Scientist: The starting design is an antibody Fv against the flagellar protein FliT from Aeromonadaceae.

The target sequence is: MSFLAQLIELDARLFAELAKDDEFDQDYFEEQLIVRADLLKNVISDGNISASESSELITRSRRLKEAAEQLQQRLGEQLKQMNKGRRSVQAYQTVKRN

The starting design is: VH: QVQLQESGPGLVKPSETLSLTCTVSGFSNSNDQDHWVRQAPGKGLEWLGVISPDGQAGYNTPFTSRLTISVDTSKNQFSLKLSSVTAADTAVYYCARSHIRAFDHWGQGTLVTVSS VL: EIVLTQSPDFQSVTPKEKVTITCRASQSIKDRFHWYQQKPDQSPKLLIKHAFSLESGIPSRFSGSGSGTDFTLTINSLEAEDAATYYCQQSSKNLSTFGQGTKLEIK

How does it sit?

Colleague: All structures and binding outcomes here are computed, not measured. Numbering is sequential along each chain, with no antibody scheme.

The Fv lies across a mostly helical surface. Heavy-chain N31, H99, I100 and R101 cover the target's E31, I34, V35 and D38. Light-chain K30, D31 and R32 surround target Y28 and pair with nearby charges. Light-chain H50 rests on target V35, light-chain F52 lies along the helix bearing target R13, and the backbone of light-chain G66 hydrogen-bonds to that arginine.

Scientist: Light-chain F52 rests against target Q6, E9, L10 and R13. What is the expected affinity change for F to S at position 52?

Colleague: A decrease. No reliable pose emerges, but serine is probably too small to cover that stretch of helix.

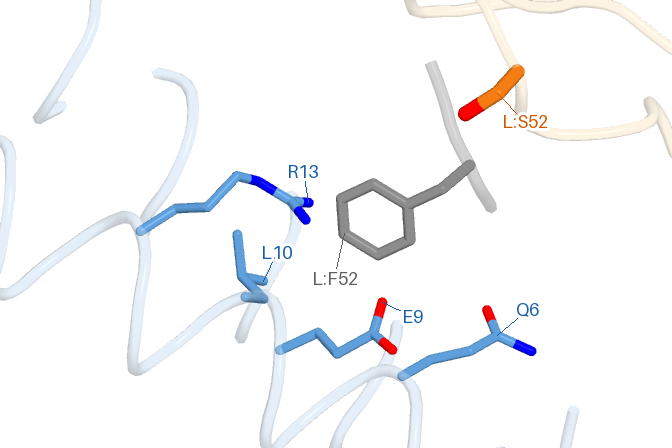
Light-chain F to S at position 52, with the old side chain gray, the new one orange, and target Q6, E9, L10 and R13 blue. Throughout, dashed lines are the polar contacts of just the one model drawn; the text goes by what most predictions agree on, which may be fewer bonds.

Scientist: Light-chain D31 forms a salt bridge with target R13, and both touches and hydrogen-bonds to target Y28. How would you describe the impact of D to N at position 31, together with that same F to S at position 52?

Colleague: Negative, the prediction says, with an uncertain pose. The serine is unfavorable alone, so the asparagine's share is unclear.

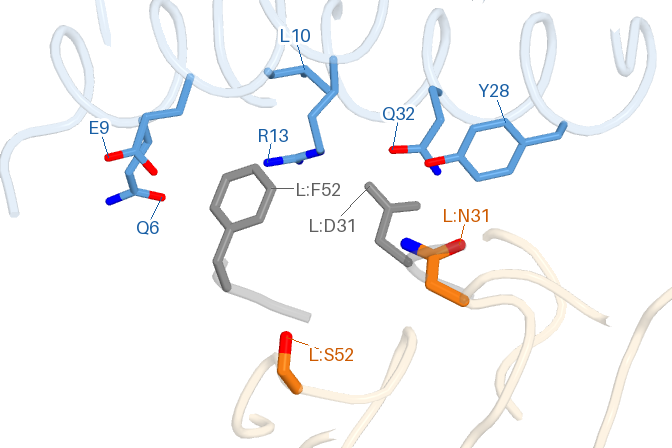
Light-chain D to N at position 31 and F to S at position 52, with target Q6, E9, L10, R13 and Y28.

Scientist: Heavy-chain I100 nestles against target E31, I34 and V35. Does I to K at position 100 leave binding unchanged?

Colleague: No, predicted binding drops sharply. There is no dependable pose, but burying a charge against I34 and V35 is likely costly, even with E31 nearby.

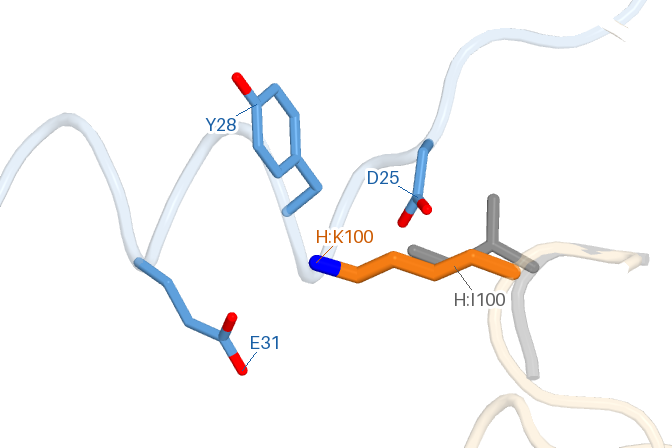
Heavy-chain I to K at position 100, with the old binder laid onto the new pose, and target D25, Y28 and E31.

Scientist: Light-chain D31 pairs with target R13, light-chain R32 pairs with target D25 and E31, and both touch Y28. What is expected from D to R at position 31 plus R to G at position 32?

Colleague: A large decrease in predicted affinity, with the pose unresolved. The new arginine may repel R13, and glycine leaves no side chain against Y28, but their effects can't be separated.

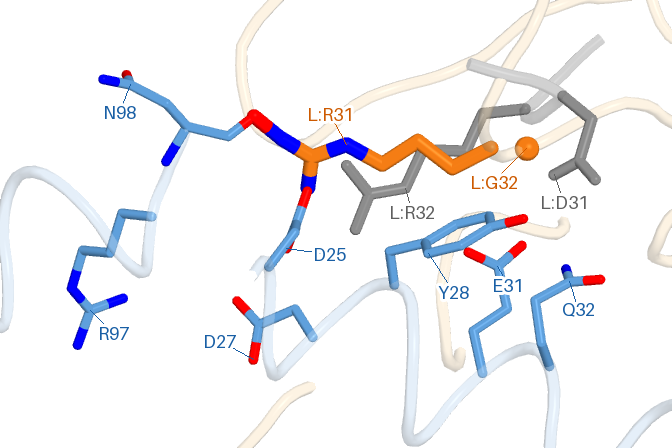
Light-chain D to R at position 31 and R to G at position 32, with target residues including D25, Y28 and E31.

Scientist: Back to the light-chain ring on the helix from target Q6 to R13. What is the impact of F to N at position 52?

Colleague: Most likely negative for modelled binding. The new contacts are uncertain, but as with serine, a small polar group seems a poor substitute for a broad hydrophobic ring.

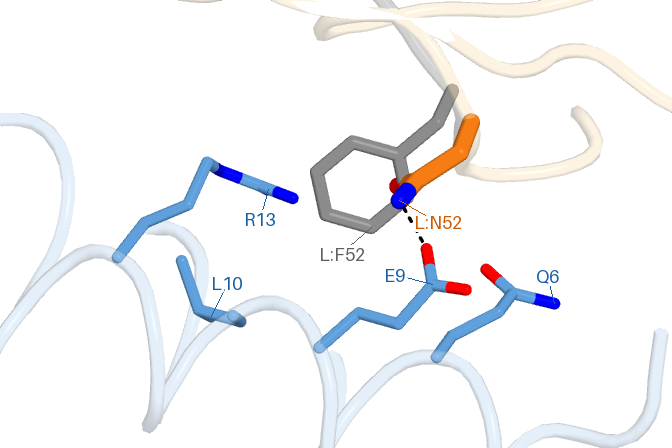
Light-chain F to N at position 52, with target Q6, E9, L10 and R13.

Scientist: Heavy-chain H99 hydrogen-bonds to target D38. Does H to F at position 99 leave binding unchanged?

Colleague: No, computed binding goes down, and no trustworthy pose comes out. Phenylalanine keeps a ring but cannot donate a hydrogen bond to the carboxylate, which may explain it.

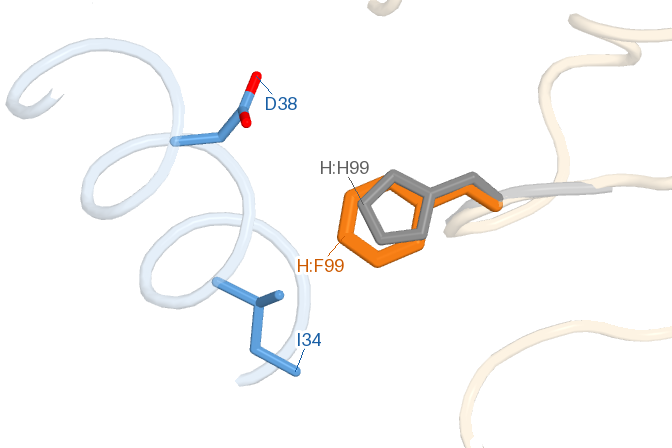
Heavy-chain H to F at position 99, with target I34 and D38.

Scientist: Light-chain R32 bridges target D25 and E31 while leaning on Y28. What affinity change is expected for R to K at position 32?

Colleague: A large predicted decrease. The pose is unsettled, but positive charge alone appears insufficient. Arginine's flat end may lie against Y28 in a way lysine cannot.

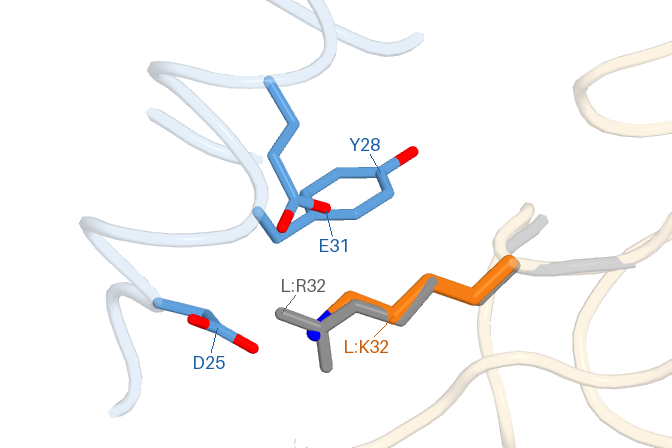
Light-chain R to K at position 32, with the old binder laid onto the new pose, and target D25, Y28 and E31.

Scientist: Light-chain K30 pairs with target E17 and touches Y28, but sits near the target's positive K20. How would you describe the impact of K to M at position 30?

Colleague: Negative, as predicted without a firm pose. Losing the salt bridge probably outweighs any relief from repulsion.

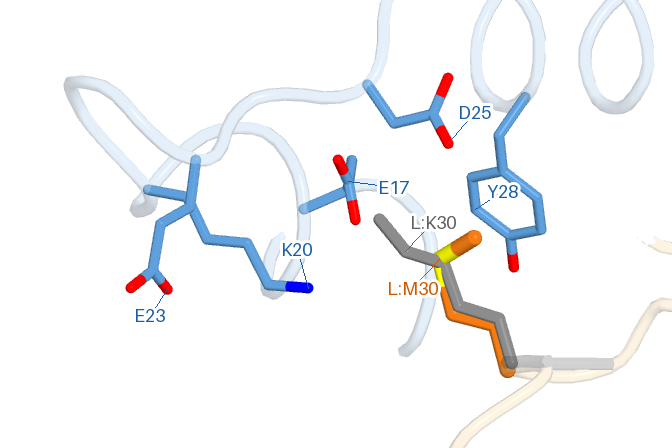
Light-chain K to M at position 30, with target E17, K20, D25 and Y28.

Scientist: Take heavy-chain I100 again, against target E31, I34 and V35. Does I to V at position 100 leave binding unchanged?

Colleague: No, predicted binding goes up, and this design replaces the start as the running best. Valine touches the same residues, so the contacts don't explain the gain. Perhaps a smaller side chain that stays nonpolar fits more easily.

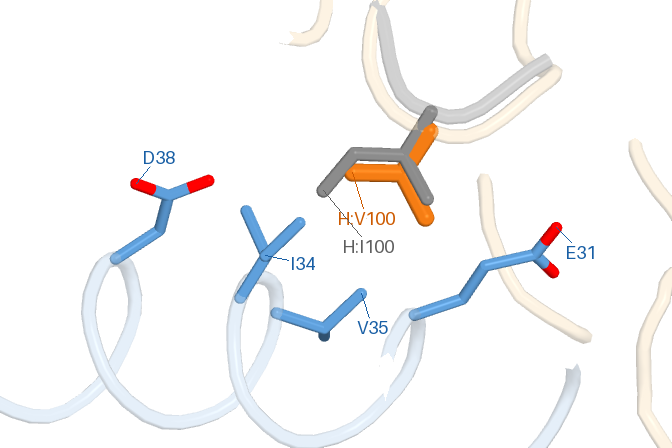
Heavy-chain I to V at position 100, with target E31, I34, V35 and D38.

Scientist: Light-chain L54 only grazes target Q6. What is the expected affinity change on adding L to S at position 54?

Colleague: A predicted increase, so the serine joins the valine in the running best. Its backbone hydrogen-bonds to Q6, possibly because shedding leucine's bulk lets the loop settle closer.

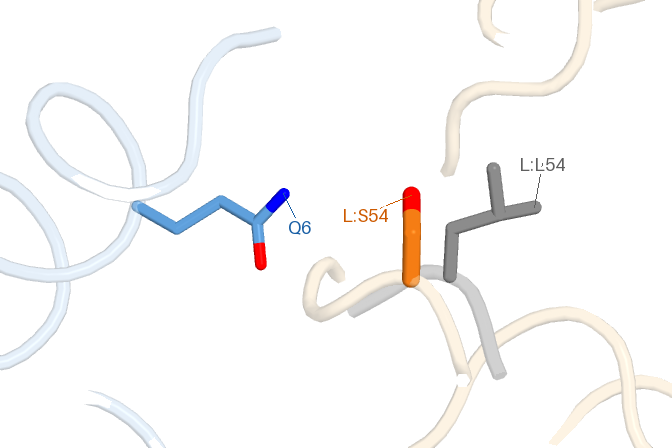
Light-chain L to S at position 54, with target Q6.

Scientist: Heavy-chain R101 lies against target E31 and forms a salt bridge with it. What is the impact of R to K at position 101?

Colleague: Negligible, by the prediction. Lysine keeps the same interactions, suggesting that either positive side chain serves here. The running best retains arginine.

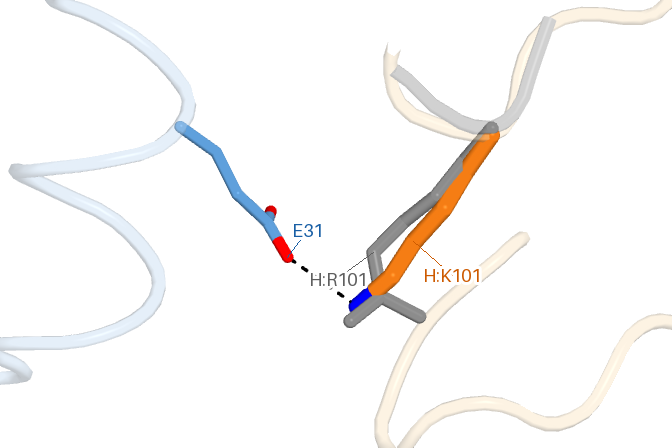
Heavy-chain R to K at position 101, with target E31.

Scientist: Light-chain D31 engages target R13 and Y28, and light-chain S54 has that backbone bond to Q6. Does D to E at position 31 with S to G at position 54 leave binding unchanged?

Colleague: No, modelled binding falls. Glutamate keeps the salt bridge and hydrogen bond but leans on R13 instead of Y28, while glycine makes no lasting contact. Light-chain F52 also loses target E9 and L10, and light-chain G66 loses its bond to R13. A longer acid or a looser loop could be responsible. Neither mutation is kept.

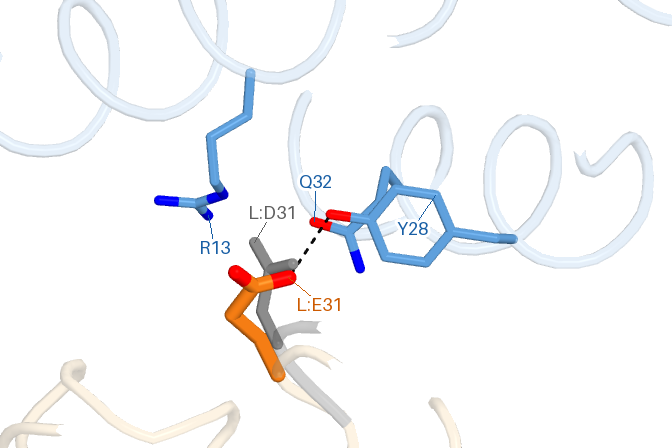
Light-chain D to E at position 31, with target R13, Y28 and Q32.

Scientist: Light-chain R32 still pairs with target D25 and E31 and touches Y28, while light-chain S53 just brushes target Q6. What is expected from R to Y at position 32 plus S to I at position 53?

Colleague: A large increase in predicted affinity, and both enter the running best. Tyrosine gives up the salt bridges but stays against Y28, isoleucine reaches target L39, and light-chain S54 gains further hydrogen bonding to Q6. A flat ring may preserve what lysine could not, while isoleucine adds hydrophobic contact, but neither mutation can be credited alone.

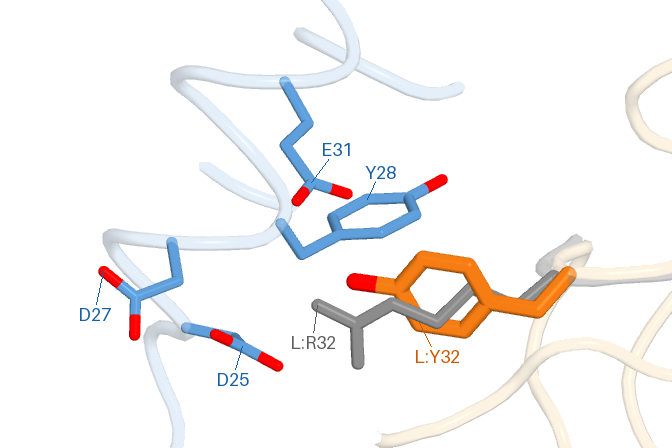
Light-chain R to Y at position 32, with target D25, D27, Y28 and E31.

Scientist: Light-chain D31 retains its salt bridge to target R13 and its contacts with Y28. How would you describe the impact of D to S at position 31?

Colleague: Most likely negligible for computed binding, so the running best keeps aspartate. Serine holds only the hydrogen bond to Y28, while light-chain Y32 gains one to target E31. That may compensate, or the salt bridge may matter little in this design.

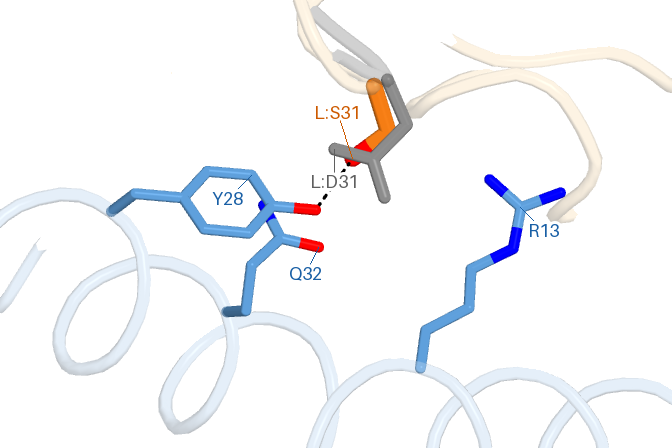
Light-chain D to S at position 31, with target R13, Y28 and Q32.

Scientist: Light-chain Y32 rests on target Y28, and light-chain F52 on target Q6, E9, L10 and R13. Does Y to D at position 32 with F to L at position 52 leave binding unchanged?

Colleague: No, predicted binding goes down, and neither is carried forward. Aspartate puts a negative charge near target E31, leucine misses L10, and heavy-chain N31 comes away from target I34. Repulsion and reduced coverage could both contribute.

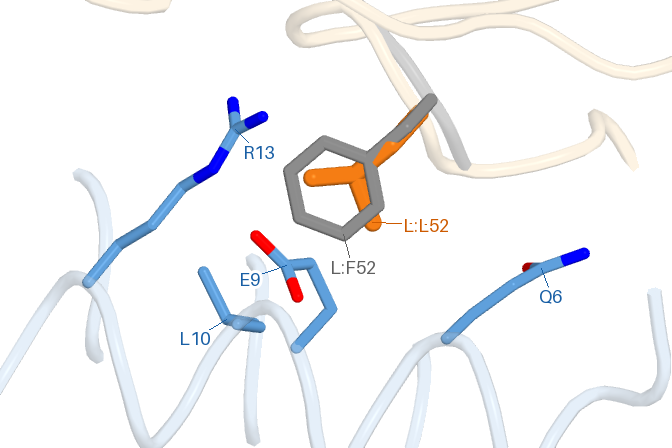
Light-chain F to L at position 52, with target Q6, E9, L10 and R13.

Scientist: Which design is best overall?

Colleague: The one with heavy-chain I to V at position 100, and light-chain R to Y at position 32, S to I at position 53 and L to S at position 54. It is predicted to bind far better than the start, with a confidently modelled interface.

Its sequence is: VH: QVQLQESGPGLVKPSETLSLTCTVSGFSNSNDQDHWVRQAPGKGLEWLGVISPDGQAGYNTPFTSRLTISVDTSKNQFSLKLSSVTAADTAVYYCARSHVRAFDHWGQGTLVTVSS VL: EIVLTQSPDFQSVTPKEKVTITCRASQSIKDYFHWYQQKPDQSPKLLIKHAFISESGIPSRFSGSGSGTDFTLTINSLEAEDAATYYCQQSSKNLSTFGQGTKLEIK

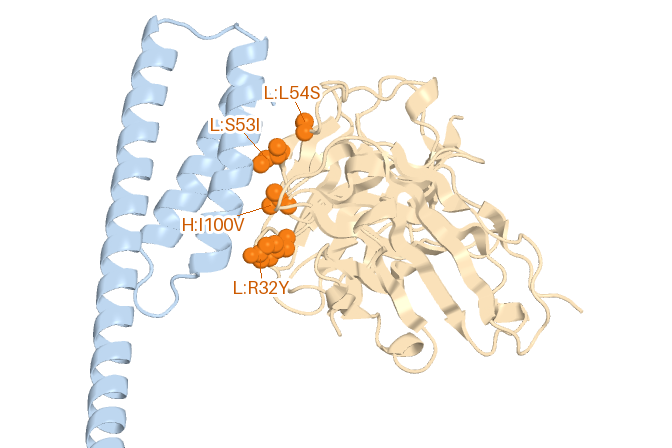
The whole final complex, with the target pale blue, the binder pale orange, and side chains that differ from the start as orange spheres.

Scientist: What does this target want from a binder?

Colleague: The predictions favor nonpolar cover on its helices, with polar partners alongside. On the heavy chain, that means a compact valine at 100 against target I34 and V35, a hydrogen-bonding histidine at 99 for D38, and arginine or lysine at 101 for E31.

On the light chain, they favor phenylalanine at 52 across target Q6, E9, L10 and R13, and serine at 54 beside Q6. Tyrosine at 32 against Y28 and isoleucine at 53 against L39 are favored as a pair. Position 31 can hydrogen-bond to Y28 through aspartate or serine. Position 30 prefers lysine to methionine, and in the final design that lysine pairs with target D25 instead of E17.

The predictions argue against lysine at heavy-chain 100, phenylalanine at heavy-chain 99, and small polar residues at light-chain 52. At light-chain 32, avoid lysine, however conservative a replacement for arginine it looks, and be wary of glycine and aspartate, though each appears only alongside another mutation.